Researcher: The target is a DUF3168 domain-containing protein, with this sequence: MTGRQAFAHDAVLALASDGDDRVPGGEITVALCGSWSHEPPCPLAPHHTGARRSGAELTLRLLFAAAPGDEARVRALIEEALARGEGADPNGVRTSWRLLRAGPSPVRPEERDHAEHLLRS

The starting nanobody, numbered sequentially along its chain, is: DVQLVESGGGLVQAGGSLRLSCAASGFTYSNGIMYWGRQAPGKGREWVSGIGLISGRTYYADSVKGRFTISRDNAKNTLYLQMNNLKPEDTALYYCARWETSPPSRVYWGQGTQVTVSS

Backbone model:
């Protein structure tokens, strides 16, 4: 895939203690790829969403591979999926949240191997 | 059914300005993004600018940043692209699109409006 590069995007959500930490990342995958399933890598932007909970806050770290001309579109889709503030797991169980902040960030040195894997996808 | 109809294209001298409009109808509520793309003759499609329908945040390709401004009027259900300091390289068919982010994710796009920038 000529021209793909790796990018990172961070977000912080307010999510109730009984909310499902996986649902916001699932909504991102639906927004980018059309379904919750991600068996094959997403054609637009292969990606990984890491999630870490601290109390009522869920911190997301997105790594994605995209052509440079698609970077802005991918970031817009990520942020808009998170701004909607709700989603459902594959069984239809709903989770709600509030997007507190989101933005681009550089890929970190310790993420280099993971970024290389996404580029090969 | 969702319909997107572009207007405002035309012939303009380099350095000039145009404002494109995209009248949207048929969608049930705001989710996802709306965006402008363009396709020059013999070239692939290029993403130009987008706006989040919930967040209101705007996004631009590097090639147009600082020269183009995307906006929308929710009351008229219309998306705009203000294009300033136009260059011959901006010559293309400009199309409006909507990318839904809720399942099933769908992309709708219009027929486009031609922009031609002469030297």
């Amino acid at each position: 895939m000529t021209g793909r590069q790796a990018f990172a995007h961070d977000a912080v959500l307010a999510l109730a203690s009984d909310g499902d930490d996986r649902v916001p990342g699932g909504e991102i995958t639906v927004a980018l790829c059309g379904s919750w399933s991600h068996e094959p890598p997403c054609p637009l932007a292969p990606h990984h969403t890491g999630a870490r909970r601290s109390g009522a806050e869920l911190t997301l770290r997105l790594l994605f591979a995209a052509a440079p001309g698609d970077e802005a579109r991918v970031r817009a889709l990520i942020e808009e999926a998170l701004a909607r503030g709700e989603g459902a797991d594959p069984n239809g169980v709903r989770t709600s949240w509030r997007l507190l902040r989101a933005g681009p960030s550089p890929v970190r040195p310790e993420e280099r191997d993971h970024a290389e894997h996404l580029l090969r996808s | 059914d969702v319909q997107l109809v572009e207007s405002g294209g035309g012939l303009v001298q380099a350095g000039g300005s145009l404002r494109l409009s995209c009248a949207a109808s048929g969608f049930t509520y705001s989710n996802g993004i709306m965006y402008w793309g363009r396709q020059a003759p013999g070239k692939g499609r290029e993403w130009v600018s987008g706006i989040g329908l919930i967040s209101g945040r705007t996004y631009y390709a590097d090639s147009v940043k600082g020269r183009f401004t995307i906006s929308r009027d929710n009351a008229k259900n219309t998306l705009y692209l203000q294009m300033n300091n136009l260059k011959p390289e901006d010559t293309a068919l400009y199309y409006c699109a909507r990318w839904e982010t809720s399942p099933p994710s769908r992309v709708y796009w219009g027929q486009g409006t031609q922009v031609t920038v002469s030297s």

Modeller: All structures and binding effects here are computed predictions, not laboratory measurements.

Researcher: In the binder's CDR3, S105 hydrogen-bonds to the backbone of target V30. Does S105P weaken or strengthen the association?

Modeller: It is predicted to weaken it, so the starting design stays as the template, the best so far. Proline rests against target C33 and G34, while in the binder's CDR2, L53 loses its backbone hydrogen bond to target E80 and I54 its packing against E80 and A83. Proline's ring may restrict CDR3 enough to shift the whole binder.

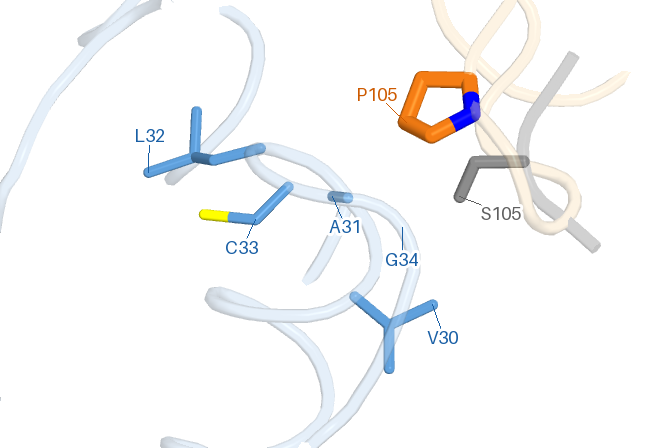
S105P near target V30, C33 and G34, with the old side chain gray, the new one orange and target residues blue. In every panel, a dashed line is a polar contact in that particular model; the description keeps to bonds found in a majority of the models.

Researcher: Binder I54 and S55 both hydrogen-bond to target E80, and I54 lies against E80, A83 and R84. Should I prioritize I54Y/S55H?

Modeller: No, predicted binding falls sharply. No reliable bound arrangement emerges. Two rings may be too bulky this close to the target helix, though their effects can't be separated.

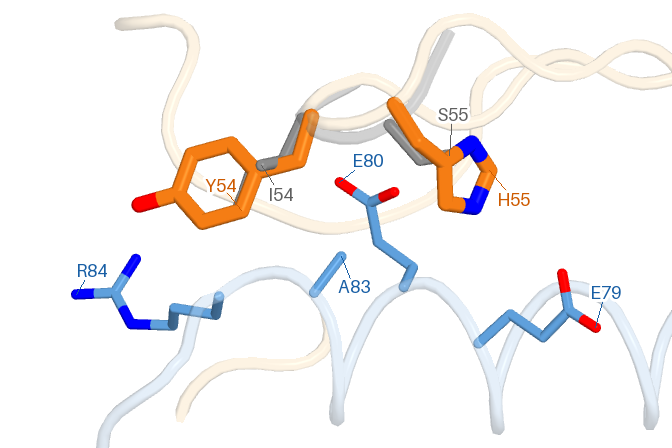
I54Y/S55H beside target E80, A83 and R84.

Researcher: Binder I33, in CDR1, touches target A76, L77 and E80. Y59, in CDR2, touches A76 and hydrogen-bonds to E79. Any binding benefit from I33V/Y59R?

Modeller: None, it's a large predicted liability, and the binder's placement becomes uncertain. Valine shortens a hydrophobic contact and arginine replaces an aromatic ring with a flexible charge; either could be responsible.

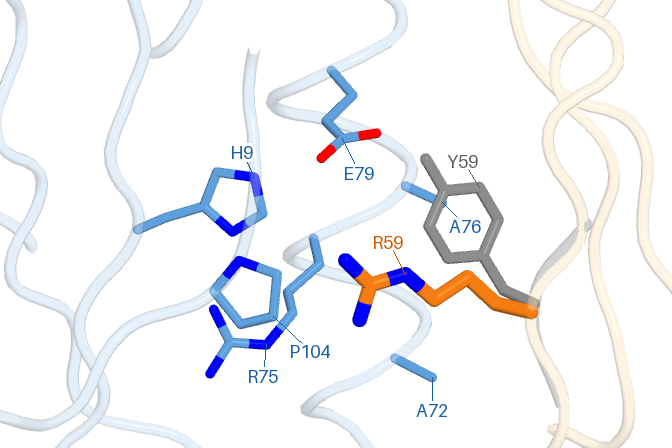
Y59R, overlaid on the template's pose, near target R75, A76 and E79.

Researcher: W99, in CDR3, hydrogen-bonds to the backbone of target A31 and sits against L44, R73 and L77. Does W99Y weaken or strengthen binding?

Modeller: It weakens predicted binding on this template. The candidate has no dependable docked structure, so there are no contacts to explain why.

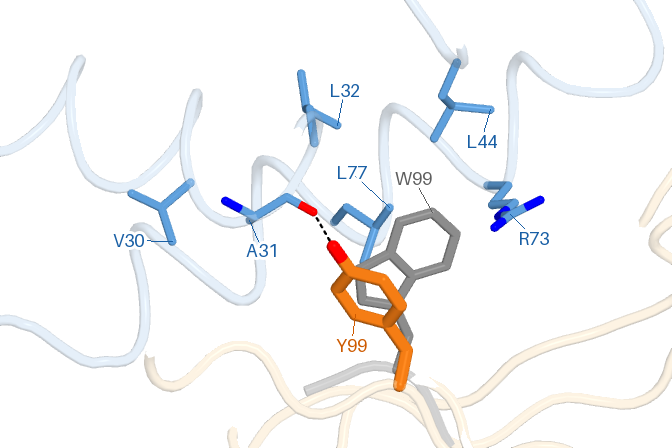
W99Y among target A31, L44, R73 and L77.

Researcher: Binder P103 touches target V30, whose backbone bonds to binder S105. Should P103F/S105F be a priority?

Modeller: No, expected binding drops. Where the new rings would sit is unresolved, but together they may be more than this stretch of CDR3 can fit against the target.

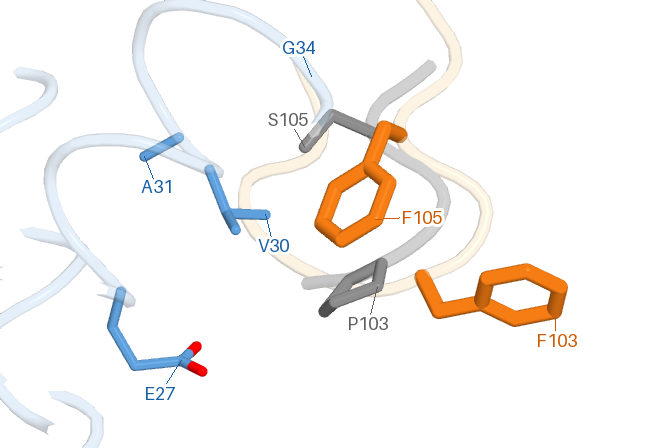
P103F/S105F near target E27, V30, A31 and G34.

Researcher: Back to binder W99, with its bond to target A31 and its broad packing. Any benefit from W99V?

Modeller: None, it's a predicted liability, with no trustworthy binding geometry. Valine has no side-chain hydrogen-bond donor and is probably too short to fill the ring's place.

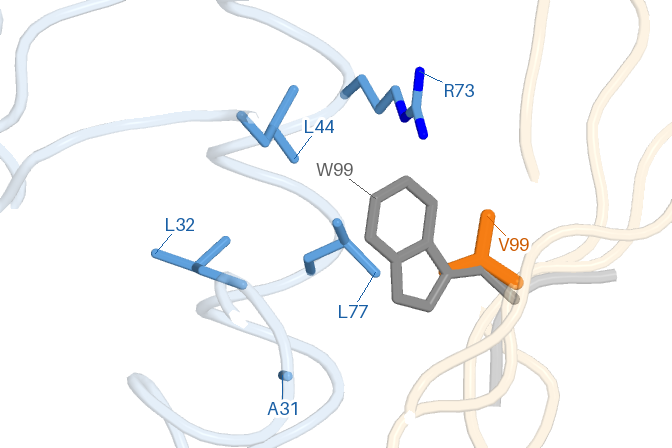
W99V with target A31, L44, R73 and L77.

Researcher: I33A trims the binder side chain that meets target A76, L77 and E80. Is the association weaker or stronger?

Modeller: Far weaker in the prediction, and no clear bound position remains. Since this swap comes alone, it suggests that isoleucine's hydrophobic bulk helps seat the binder on the helix.

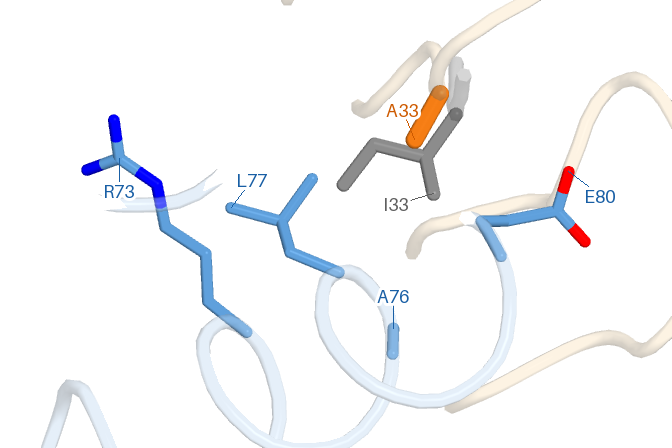
I33A facing target A76, L77 and E80.

Researcher: G32Y/I33Y enlarges that same binder residue and its neighbour G32, which only grazes target E80. Should I prioritize it?

Modeller: No, computed binding falls steeply, and the binder can't be placed with confidence. Crowding is plausible. Position 33 may need a close fit in size, although replacing the flexible glycine could also be the problem.

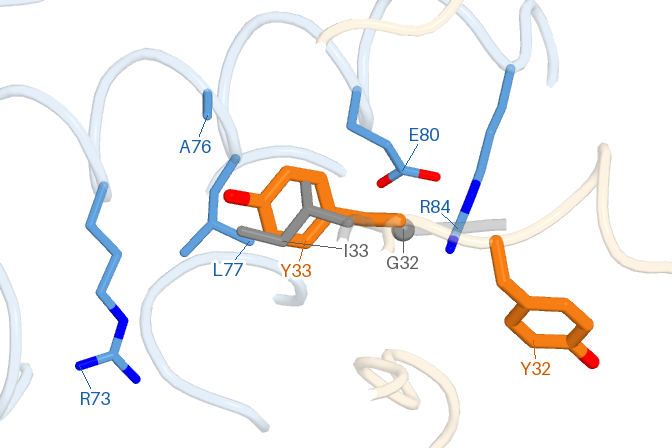
G32Y/I33Y beside target A76, L77, E80 and R84.

Researcher: Any benefit from P103M/S105V, at the CDR3 pair that touches and hydrogen-bonds to target V30?

Modeller: Yes, a predicted benefit, and this candidate becomes the template. M103 keeps the contact with V30, while V105 gives up the hydrogen bond and nestles against target V30 and G34. Nonpolar side chains slimmer than phenylalanine seem to suit this patch, but neither swap can take the credit alone.

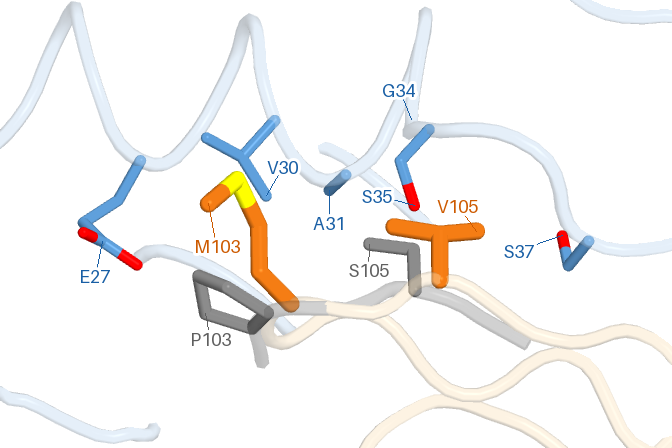
P103M/S105V near target E27, V30 and G34.

Researcher: On this template, binder W99 still bonds to target A31 and touches L44, R73 and L77. Does W99Y weaken or strengthen the association here?

Modeller: It strengthens the modelled association, so Y99 joins the template. Tyrosine keeps the bond to the A31 backbone and the packing on L77, but leaves L44 and R73. Those contacts don't explain the gain. The same swap hurt the starting design, so perhaps the changes at 103 and 105 let the loop seat a smaller ring better.

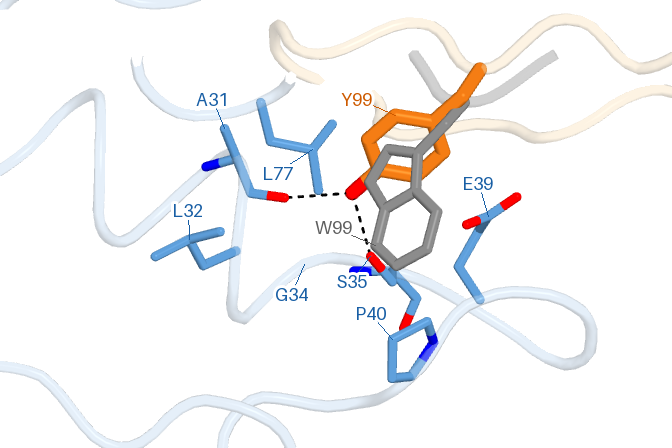
W99Y beside target A31, L32 and L77.

Researcher: Binder V105 lies against target V30 and G34. Should I put V105P high on my list?

Modeller: No, predicted binding falls a long way, without a settled pose. Proline has now hurt in place of both serine and valine, which points to its rigid backbone or missing amide hydrogen.

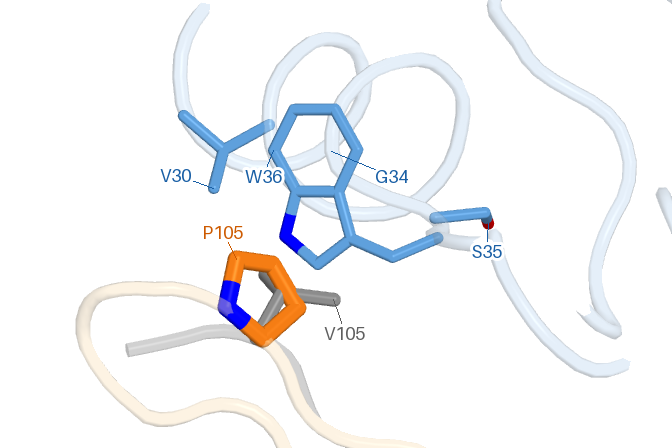
V105P, overlaid on the template's pose, near target V30, G34 and W36.

Researcher: Binder S55 bonds to target E80 through backbone and side chain, and binder Y99 bonds to A31 and touches L77. Anything to gain from S55G/Y99W?

Modeller: Nothing, it's a major predicted liability, and the new contacts are uncertain. It undoes the helpful tyrosine, while glycine removes a hydroxyl and may loosen CDR2. The share due to S55G is unknown.

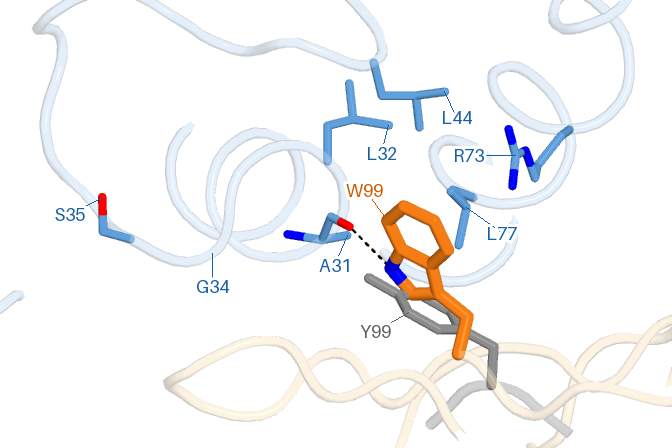
Y99W among target A31, L44, R73 and L77.

Researcher: In CDR3, S102 touches target R84, and V107 has no lasting contact with the target. Does S102Y/V107E weaken or strengthen binding?

Modeller: It strengthens predicted binding, and both swaps enter the template. Y102 lies against R84 and hydrogen-bonds to target R94, and E107 forms a salt bridge with target R73, although binder M103 leaves V30. An aromatic ring and a negative charge are both good partners for arginine, so either may drive the gain.

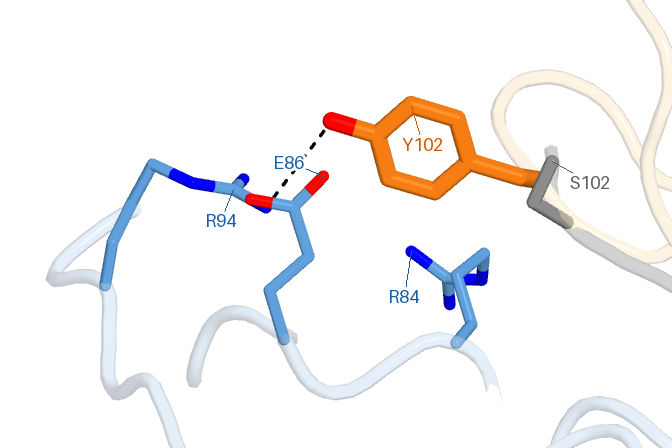
S102Y with target R84, E86 and R94.

Researcher: In CDR2, R57 forms a salt bridge with target E79. Y59 hydrogen-bonds to E79 and now rests on R75, A76 and E79. Should I prioritize R57V/Y59V?

Modeller: No, expected binding drops greatly. V57 still touches E79 and V59 touches target A72 and A76, but the salt bridge and hydrogen bond are gone, and framework W47 loses A72. Binder G32, I33 and I54 gain helix contacts, which apparently can't make up for leaving E79 without its polar partners.

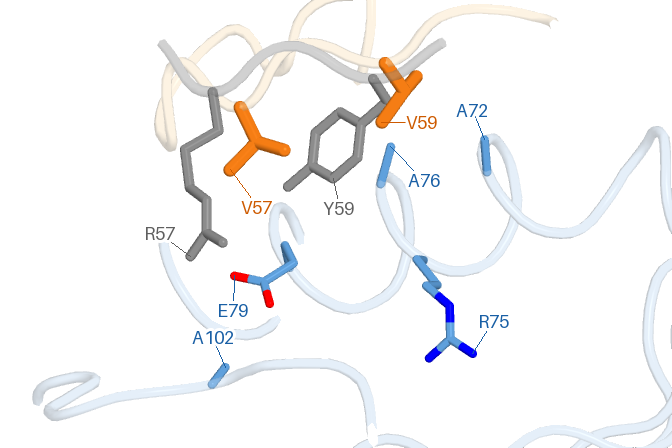
R57V/Y59V facing target A72, R75, A76 and E79.

Researcher: Binder I54 touches target A83 and R84 and, like S55, bonds to E80. Any benefit from I54Q/S55Y?

Modeller: None, the predicted cost is large, and no convincing complex forms. Glutamine may spoil the hydrophobic packing, or tyrosine may not fit where the small serine meets E80.

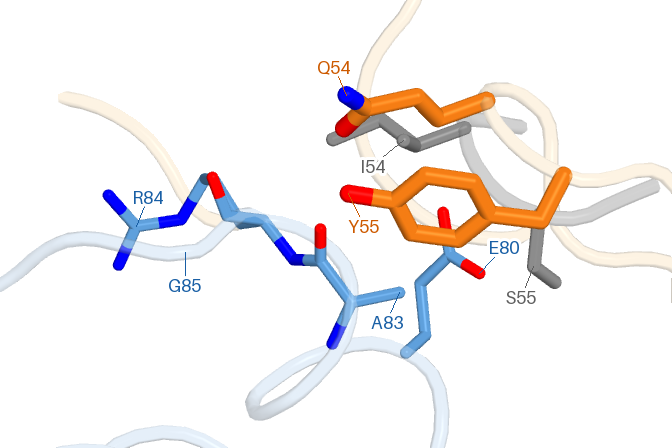
I54Q/S55Y, overlaid on the template's pose, near target E80, A83 and R84.

Researcher: Binder Y102 engages target R84 and R94, and binder V105 touches G34. Does restoring the serines with Y102S/V105S weaken or strengthen the association?

Modeller: Neither; predicted binding is about the same, and the template stays. S102 only brushes target V30 and R84, and S105 brushes V30 and G34. Binder M103 regains V30, which may compensate, while Y59 loses R75. So Y102 and V105 seem dispensable as a pair here, hinting that E107 matters, though no candidate isolates it.

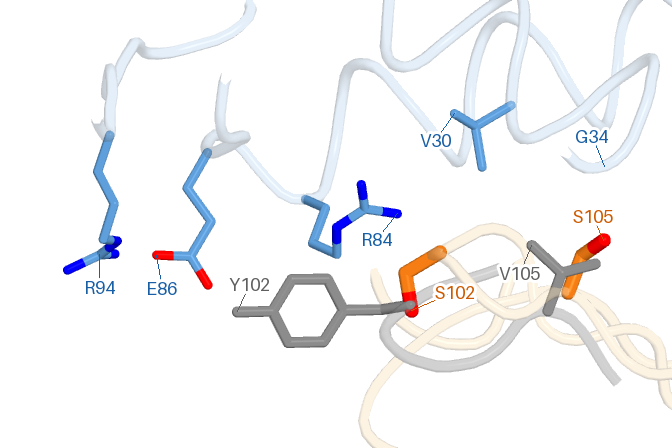
Y102S/V105S near target V30, G34, R84 and R94.

Researcher: Binder I54 meets target E80, A83 and R84, and Y59 spans R75, A76 and E79. Is I54V/Y59I worth prioritizing?

Modeller: No, modelled binding is much weaker. V54 keeps the backbone bond to E80 and touches R84 but not A83, and I59 touches only A76. Binder Y102 also loses target R84 and R94, though binder I33 gains A76 and Y35 gains R73. Losing tyrosine's reach to E79 is a likely cause, since every candidate replacing Y59 fares badly, but each carries a second swap.

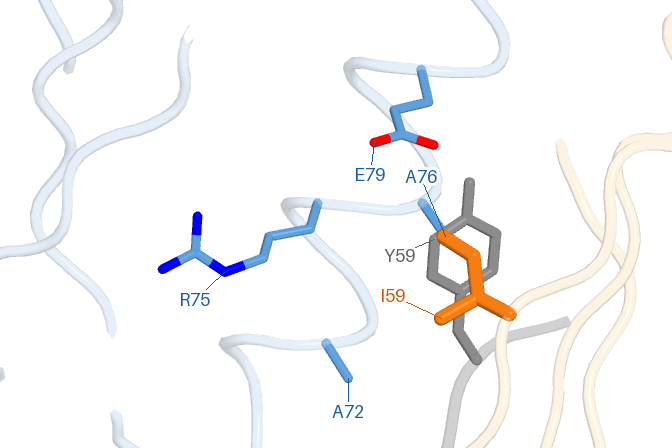
Y59I beside target A72, R75, A76 and E79.

Researcher: Which design is best overall?

Modeller: The one carrying W99Y/S102Y/P103M/S105V/V107E, all in CDR3. It is predicted to bind far better than the start, with a confidently modelled interface. Its sequence is: DVQLVESGGGLVQAGGSLRLSCAASGFTYSNGIMYWGRQAPGKGREWVSGIGLISGRTYYADSVKGRFTISRDNAKNTLYLQMNNLKPEDTALYYCARYETYMPVREYWGQGTQVTVSS

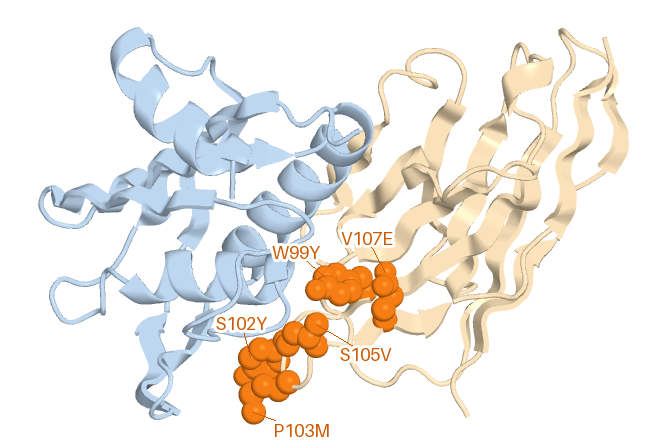
The final complex, with the target pale blue, the binder pale orange and side chains that differ from the start as orange spheres.

Researcher: What does this target want from a binder?

Modeller: The predictions favor keeping the grip on the target helix from A72 to R84. That means a mid-sized hydrophobic residue at binder position 33, I54 against A83 and R84, and polar partners for the acids: R57 and Y59 for E79, and S55 and the CDR2 backbone for E80. Framework W47 also covers A72 and R73, but is untested.

In CDR3, they favor an aromatic hydrogen-bond donor at 99 for target A31, with tyrosine preferred only once M103 and V105 are in place. They also favor E107 and Y102, introduced together opposite the target's arginines, though serines at 102 and 105 together do about as well in the final design.

They disfavor proline at 105, valine at 99 and alanine at 33. On the evidence of paired swaps, they also argue against bulky rings at 32/33, 54/55 or 103/105, and against stripping target E79 of its polar partners.